Interviewer: What surface of the target does the binder cover?

Designer: A patch formed by two helical stretches in the MPN domain of a UPF0758 protein from Rhodobacter capsulatus. It mixes charged side chains with leucines and alanines. The binder is a helical miniprotein of 75 residues.

Interviewer: The target sequence is VLSSWQALLDYCHTAMAHRPTEQFRVLFLDRKNLLIADEEQARGTVDHVPVYPREVVKRALELDASALILVHNHPSGDPTPSQADIAMTDQIRHAAEALGLVLHDHLVIGKGRELSFRAEGLL

The starting binder is DVRRAGREVRRLIAEHDDKALYWEMVALIADMAAHQRDLEAFVRRVRRALRAAPPAERVRVVQRMAREFERRRAQ

Modelled complex:
């Protein structure tokens, strides 16, 4: 019997494995941790596309989510997070907590491998 | 702390049927929390400013505070 964790990982690999460029997605969950939405983050006004904490939190509240999981891929196949990944995750965690939301995890999807911020102690 | 700031925003919004105020407060609080400012002192400032303003002006007050924060952060 596969755990709900493995089902999540399988879902994320299926959604992200074919992506040739880096993409960020947010999984919005209800109180029972059921997935209510899976959304690619909109591009900002800068050359690269950072994830904006206020937009993530606003969207979560619009959807009546209670929790979220961040997911992005590294097309290189190496799921090791950059310092920018770590800093962005911290900003989103603080914004979410301030408004009563839980950031469950941030998953970095590589090729046949993944990294969980929570499992690595980064959350 | 950040949970208290969120509770205070939700409580104030719940006292008023004003969706625009709610979303302006959400954006402001999220930005403050993300950038690791002293959130408790900031929430106290927002509270005082909103109590001093008539209901019709409260969205503008929050918008002004948000612009001020953004300007200071950009410096």
């Amino acid at each position: 019997v596969l755990s709900s964790w493995q089902a999540l990982l399988d879902y994320c690999h299926t959604a992200m494995a074919h992506r040739p460029t880096e993409q960020f997605r947010v999984l919005f969950l209800d109180r029972k941790n059921l997935l209510i939405a899976d959304e690619e983050q909109a591009r900002g006004t800068v050359d690269h596309v950072p994830v904006y904490p206020r937009e993530v939190v606003k969207r979560a509240l619009e959807l009546d989510a209670s929790a979220l999981i961040l997911v992005h891929n590294h097309p290189s196949g190496d799921p090791t997070p950059s310092q920018a990944d770590i800093a962005m995750t911290d900003q989103i965690r603080h914004a979410a907590e301030a408004l009563g939301l839980v950031l469950h995890d941030h998953l970095v999807i590589g090729k046949g491998r993944e990294l969980s911020f929570r499992a690595e102690g980064l959350l | 702390d950040v949970r208290r700031a969120g509770r205070e925003v939700r409580r104030l919004i719940a006292e008023h049927d004003d969706k625009a105020l709610y979303w302006e407060m959400v954006a402001l609080i999220a930005d403050m929390a993300a950038h690791q400012r002293d959130l408790e002192a900031f929430v106290r400032r927002v509270r005082r400013a909103l109590r001093a303003a008539p209901p019709a002006e409260r969205v503008r007050v929050v918008q002004r505070m948000a612009r001020e924060f953004e300007r200071r952060r950009a410096q």

What is the evidence here?

Designer: Every structure and every verdict on binding comes from computation, with no experimental measurement behind it. Each round alters the best design so far, the parent, and is compared with it.

Interviewer: The first round is Ala30Lys/Gln36Tyr. The binder's Ala30, in helix 2, rests against the target's Arg54, while Gln36 sits in a loop with no stable target contact. What happens?

Designer: The variant badly underperforms in silico, and no reliable bound arrangement emerges. A long, positive lysine beside an arginine could bring both crowding and repulsion, though the tyrosine may share the blame.

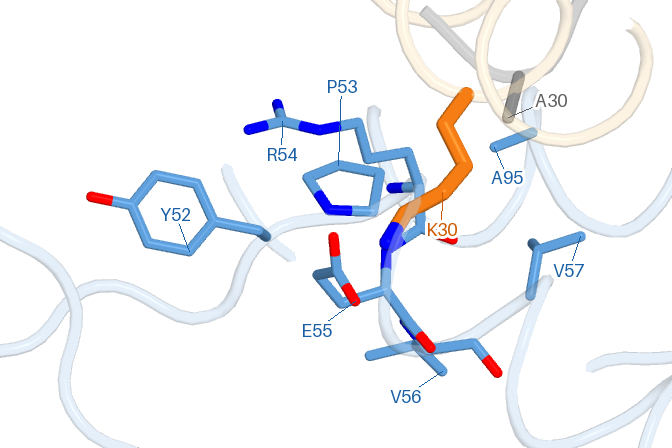
Ala30Lys overlaid on the parent's pose near the target's Pro53, Arg54 and Val57, with the old side chain gray, the new one orange and target residues blue. Throughout, dashed lines are the polar contacts of just the one model drawn; the text goes by what most predictions agree on, which may be fewer bonds.

Interviewer: What about Ile29Lys/Ala33Thr, both in helix 2? Ile29 lies against the target's Leu99, and Ala33 grazes its His94, Ala95 and Ala98.

Designer: This is predicted to impair binding severely, again leaving no trustworthy pose. Lysine puts a charge against a greasy leucine, and threonine adds a branch close to the target's helix. Either could be responsible.

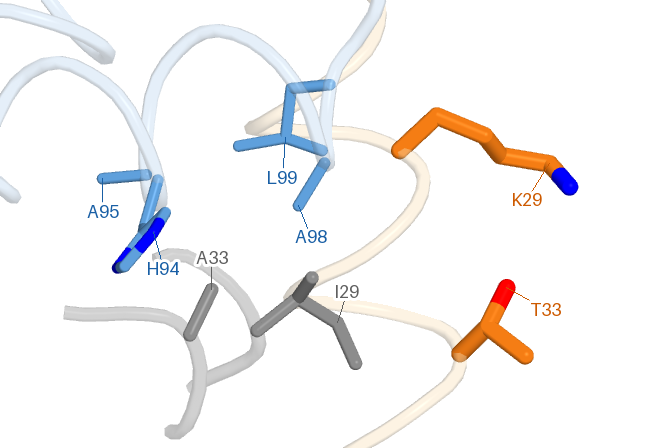
Ile29Lys/Ala33Thr overlaid on the parent's pose, with the target's His94, Ala95, Ala98 and Leu99.

Interviewer: Arg37Gly changes a binder loop residue that makes no lasting contact with the target. How does it fare?

Designer: It outperforms the starting design in silico and becomes the parent. The glycine has no stable target contact either, so direct contacts don't explain the gain. Glycine can adopt backbone angles that other residues find difficult, which may ease the turn between helices 2 and 3.

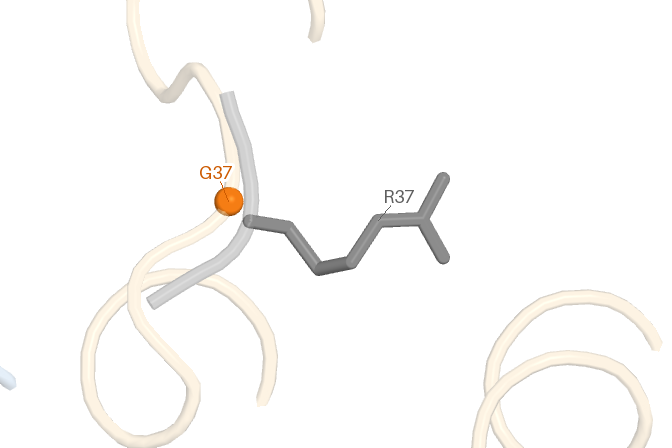
Arg37Gly, with no target residue near enough to be drawn.

Interviewer: And Gln63Glu, in helix 4, where the glutamine has no steady partner on the target?

Designer: It is predicted to impair binding. The glutamate finds no partner, and elsewhere the binder's Val26 loses its packing against the target's Leu99. The added charge may shift the helical bundle, but the link is unclear.

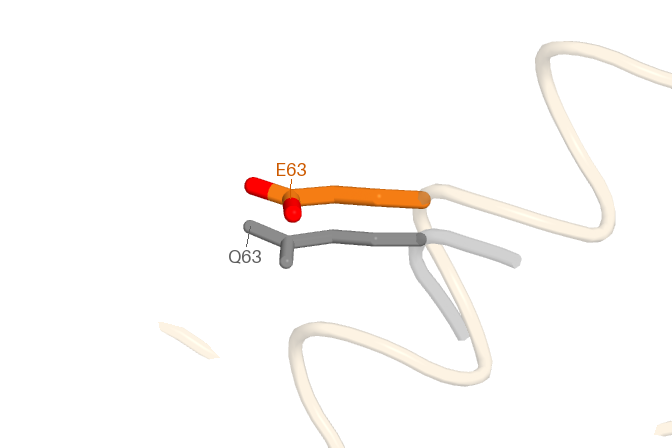
Gln63Glu, with no target residue within drawing range.

Interviewer: Asp31, in the binder's helix 2, lies against the target's Arg54 and forms a salt bridge with it. What does Asp31Leu do?

Designer: That substitution underperforms in silico. Leucine only brushes Arg54, and the salt bridge is gone. It has a similar branched shape to aspartate but no charge, which suggests that the pairing of opposite charges is what helps here.

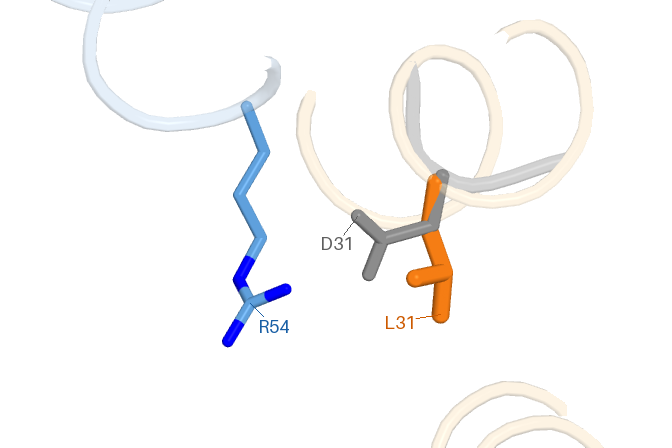
Asp31Leu beside the target's Arg54.

Interviewer: Asp31Trp/Gln36Ser replaces the same aspartate, along with the loop glutamine, which in this parent lightly touches the target's His94. The result?

Designer: Predicted binding is heavily impaired, and the binder has no dependable placement. Tryptophan cannot form the salt bridge and needs much more room, a plausible cause, although the serine's effect can't be separated out.

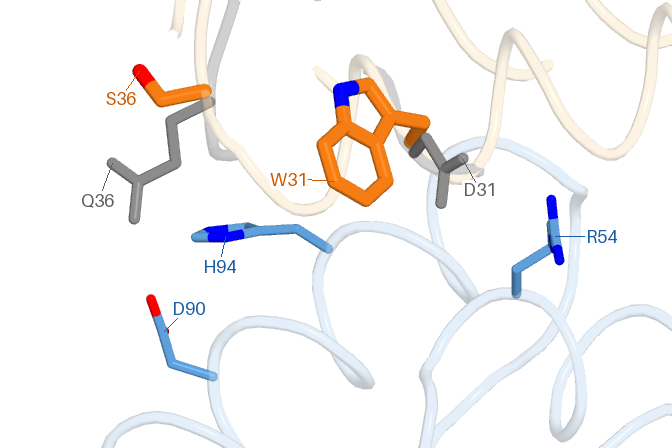
Asp31Trp/Gln36Ser with the target's Arg54, Asp90 and His94.

Interviewer: How about Ala33Trp alone? The binder's alanine just reaches the target's His94, Ala95 and Ala98.

Designer: It underperforms by a wide margin in silico, with no convincing bound pose. The two helices probably approach too closely here to admit an indole ring. A light contact need not mean there is spare room.

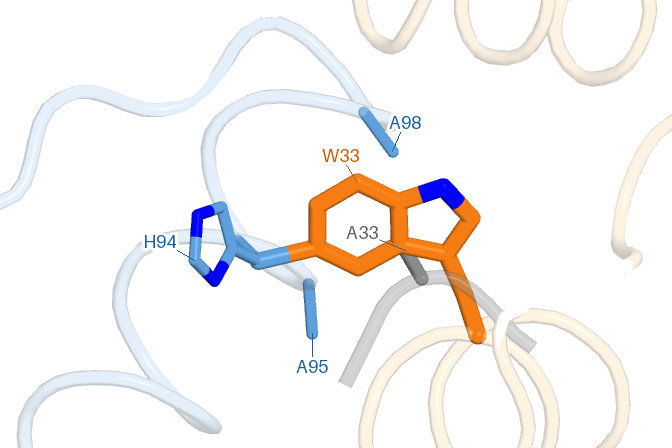
Ala33Trp facing the target's His94, Ala95 and Ala98.

Interviewer: Val9Leu is in helix 1, where the valine skims the target's Ala98 and Leu99. What is the prediction?

Designer: A large impairment of binding. The leucine keeps no steady target contact, and the surroundings rearrange. The binder's Val2 now packs against Ala98, and its Arg10 meets Leu99 and hydrogen-bonds to the backbone of Ala98. Meanwhile its Leu39, in helix 3, loses the hold it has on Ala98 in the parent. The longer side chain seems to reseat the binder, and the new contacts don't compensate.

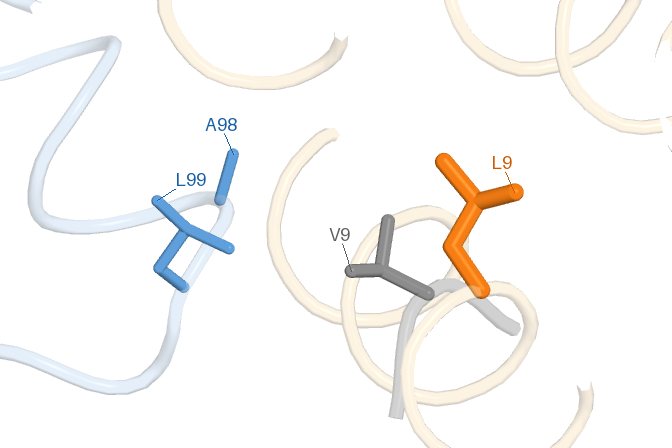
Val9Leu near the target's Ala98 and Leu99.

Interviewer: Next is Arg3Glu/His35Ala. Arg3, in helix 1, has no stable target contact, and His35, in helix 2, only grazes the target's Gln91 in this parent.

Designer: The variant is about level with the parent in silico and isn't kept. Neither new residue engages the target. Unless the effects cancel, neither the charge at position 3 nor the histidine's touch matters much.

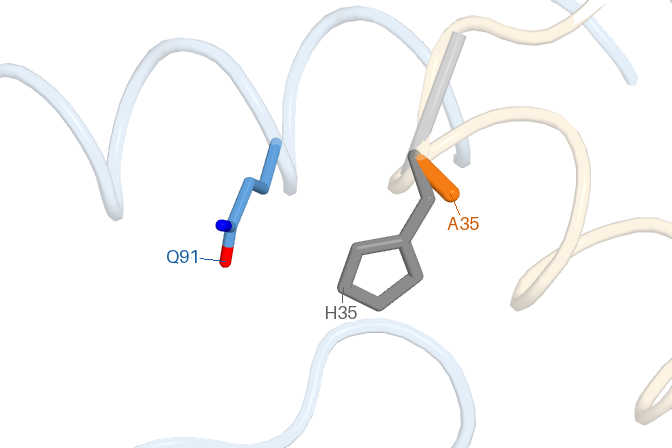
His35Ala with the target's Gln91.

Interviewer: What of Ala30Ile, at the binder alanine that sits against the target's Arg54?

Designer: It is predicted to impair binding sharply. The isoleucine reaches the target's Arg54, Val57, Ala95 and Leu99, but the binder's Val26 and Ile29 come off Leu99, and its Asp31 stops packing against Arg54. It appears to act as a wedge, gaining contacts at its neighbours' expense. That fits the earlier lysine variant too, if this position simply needs to be small.

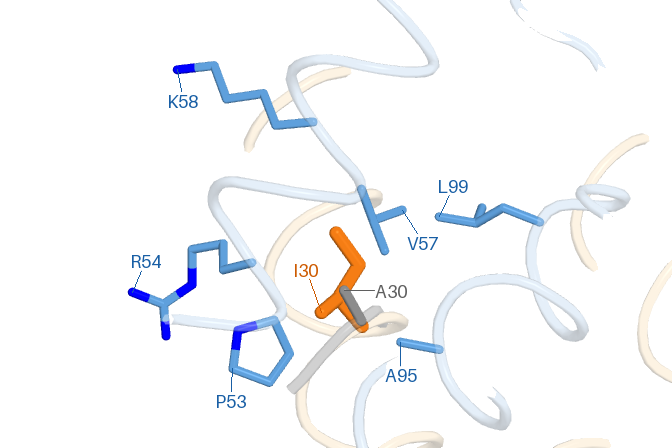
Ala30Ile among the target's Pro53, Arg54, Val57, Lys58, Ala95 and Leu99.

Interviewer: Arg10Glu reverses a charge in helix 1, where the arginine brushes the target's Gly100. Does that register?

Designer: Predicted binding is essentially unchanged, so the parent stays. The glutamate loses that faint contact, which was probably contributing little.

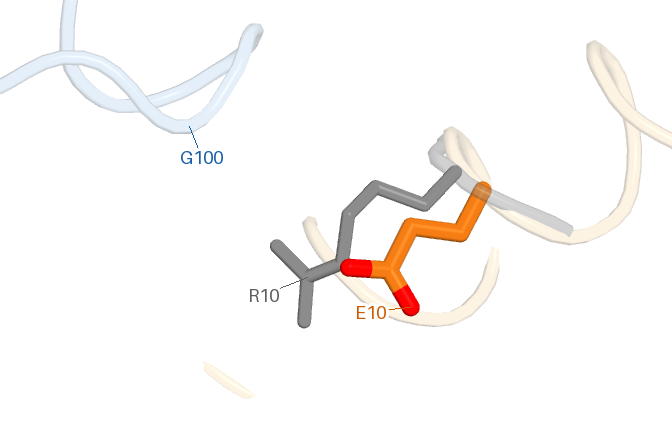
Arg10Glu near the target's Gly100.

Interviewer: And Ile29Val, at the helix 2 residue lying on the target's Leu99?

Designer: In silico, it underperforms. Valine still packs against Leu99, but the binder's Val26 loses that same leucine and its Leu39 loses the target's Ala98. Although valine is only one carbon smaller, that carbon may help hold the whole hydrophobic cluster in place.

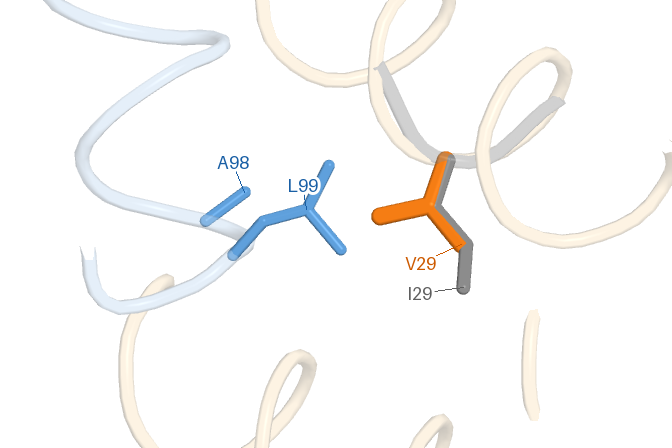
Ile29Val with the target's Ala98 and Leu99.

Interviewer: Arg10Lys keeps the positive charge on the binder residue that grazes the target's Gly100. What follows?

Designer: It roughly matches the parent in silico and is not adopted. Lysine makes no lasting target contact. With glutamate also neutral, the sign of the charge here seems unimportant.

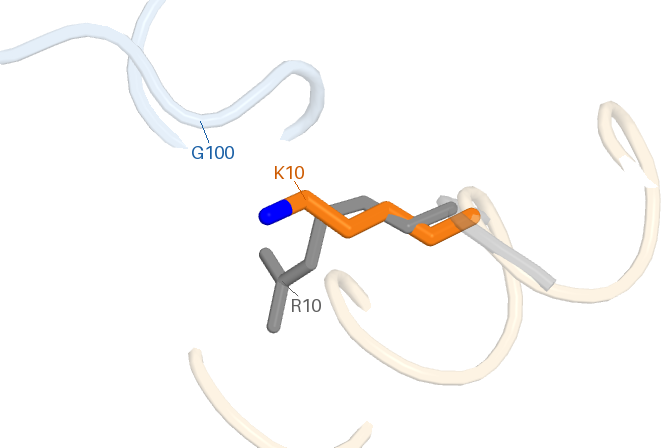
Arg10Lys near the target's Gly100.

Interviewer: Take Ile13Lys/Ala27Gln. Ile13, in helix 1, lightly touches the target's Leu99, and Ala27, in helix 2, lightly touches its Arg54.

Designer: Together they are predicted to impair binding greatly. The lysine has no steady target contact, while the glutamine packs against Arg54 and Lys58. The binder's Val2 gains the target's Ala98 as its Leu39 loses it, the same exchange seen with Val9Leu. A charge beside the hydrophobic cluster or extra bulk at position 27 could each displace the binder.

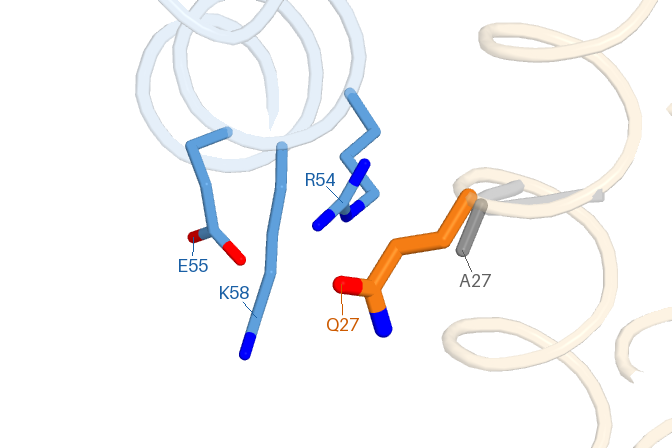
Ala27Gln with the target's Arg54, Glu55 and Lys58.

Interviewer: What about Arg10Ile/Tyr22Met? Arg10 has its faint contact with the target's Gly100, and Tyr22, in helix 2, skims the target's Leu61.

Designer: The pair underperforms in silico, and neither new side chain holds a target contact. Since position 10 tolerates other changes, losing the tyrosine ring is a reasonable suspect. But isoleucine differs from those long, charged replacements, so it can't be cleared.

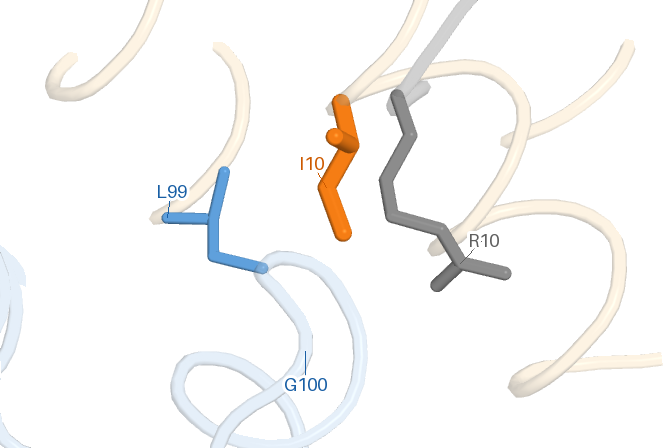
Arg10Ile near the target's Leu99 and Gly100.

Interviewer: Asp31Glu/Ala33Gly lengthens the binder's acid that pairs with the target's Arg54, and trims the alanine grazing its His94, Ala95 and Ala98. How does that come out?

Designer: It falls far short, strongly underperforming in silico. Yet glutamate keeps the packing and salt bridge, and glycine keeps the same light touches, so the contacts offer no explanation. Glycine may destabilize helix 2, or the longer acid may fit less well.

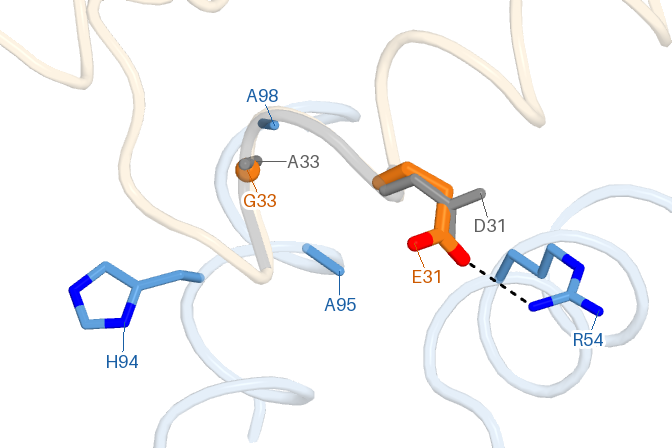
Asp31Glu/Ala33Gly with the target's Arg54, His94, Ala95 and Ala98.

Interviewer: Gly6Ala/Ile13Leu alters helix 1 in two places. Gly6 just reaches the target's Ala98, and Ile13 just reaches its Leu99. What happens?

Designer: This is predicted to improve binding, and it becomes the parent. Ala6 brushes Glu97 as well as Ala98, and Leu13 keeps the light contact with Leu99. Alanine and leucine both favor helices more than the residues they replace, so a steadier helix 1 is a plausible reason. Neither can be credited alone.

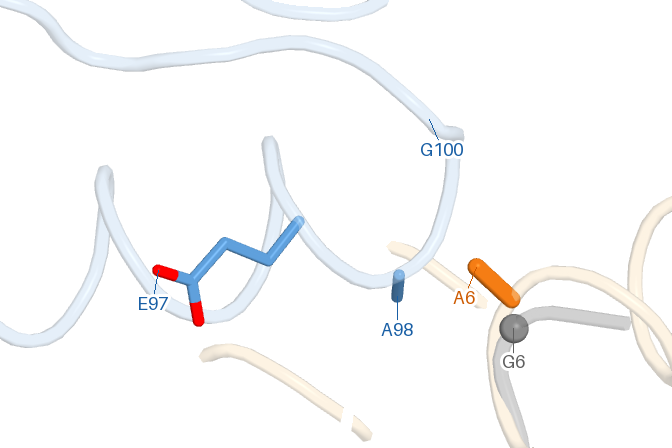
Gly6Ala beside the target's Glu97, Ala98 and Gly100.

Interviewer: And Trp23Tyr/Ala34Gly, both in helix 2? Trp23 lies across the target's Lys58, Leu61 and Glu62, and Ala34 sits against its Pro53 and Gln91.

Designer: The variant underperforms dramatically in silico. Tyrosine keeps Lys58 and Glu62 but loses Leu61. Glycine loses Pro53 and only skims Gln91, His94 and Ala95. Both substitutions remove nonpolar surface, and glycine may also loosen the helix, so either or both could account for it.

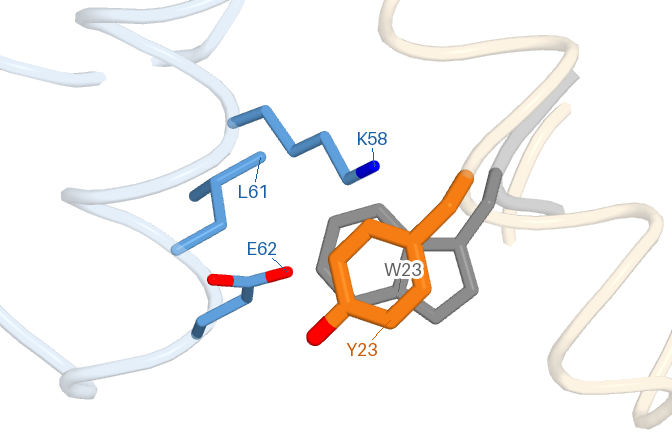
Trp23Tyr against the target's Lys58, Leu61 and Glu62.

Interviewer: Which design is best overall?

Designer: The one carrying Gly6Ala/Ile13Leu/Arg37Gly. It far outperforms the starting design in silico, and its interface is predicted with confidence. Its sequence is DVRRAAREVRRLLAEHDDKALYWEMVALIADMAAHQGDLEAFVRRVRRALRAAPPAERVRVVQRMAREFERRRAQ

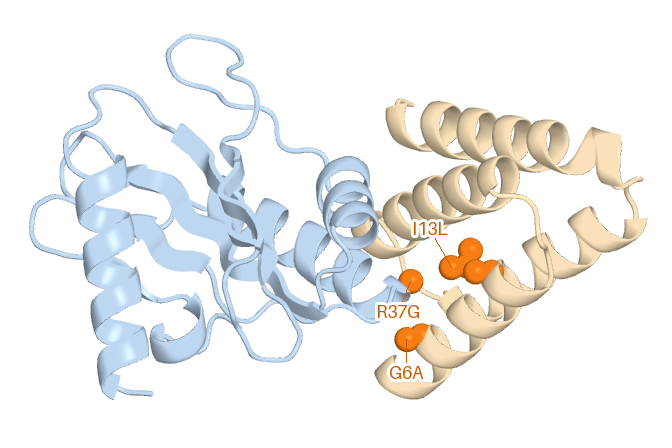
The whole final complex, with the target pale blue, the binder pale orange and the side chains that differ from the start as orange spheres.

Interviewer: So what does this target want from a binder?

Designer: The predictions favor a closely fitted helix 2 carrying most of the interface. At binder position 23, that means a broad aromatic, tryptophan, across the target's Lys58, Leu61 and Glu62. Positions 26 and 29 supply branched hydrophobic side chains: valine on the target's Leu61 and Leu99, and isoleucine, in preference to valine, on Leu99. Position 31 favors aspartate paired with the target's Arg54.

Where the helices come close, the predictions favor alanine: at binder position 30 against the target's Arg54 and Val57, at 33 facing His94, Ala95 and Ala98, and, less certainly, at 34 against Pro53 and Gln91. At the edge, the binder's Val2 rests on the target's Glu97 and its Leu39 on Ala98.

The predicted gains come from around this core, with glycine in the loop at 37 and the helix-friendly pair at 6 and 13. Positions 3, 10 and 35 look more forgiving. The predictions argue against extra bulk at 9, 30 or 33, removing the acid at 31, and adding one at 63. More tentatively, since those changes come paired with others, they disfavor lysine near the target's Leu99 and glycine within helix 2. An added contact is not expected to help if it pushes the established ones apart.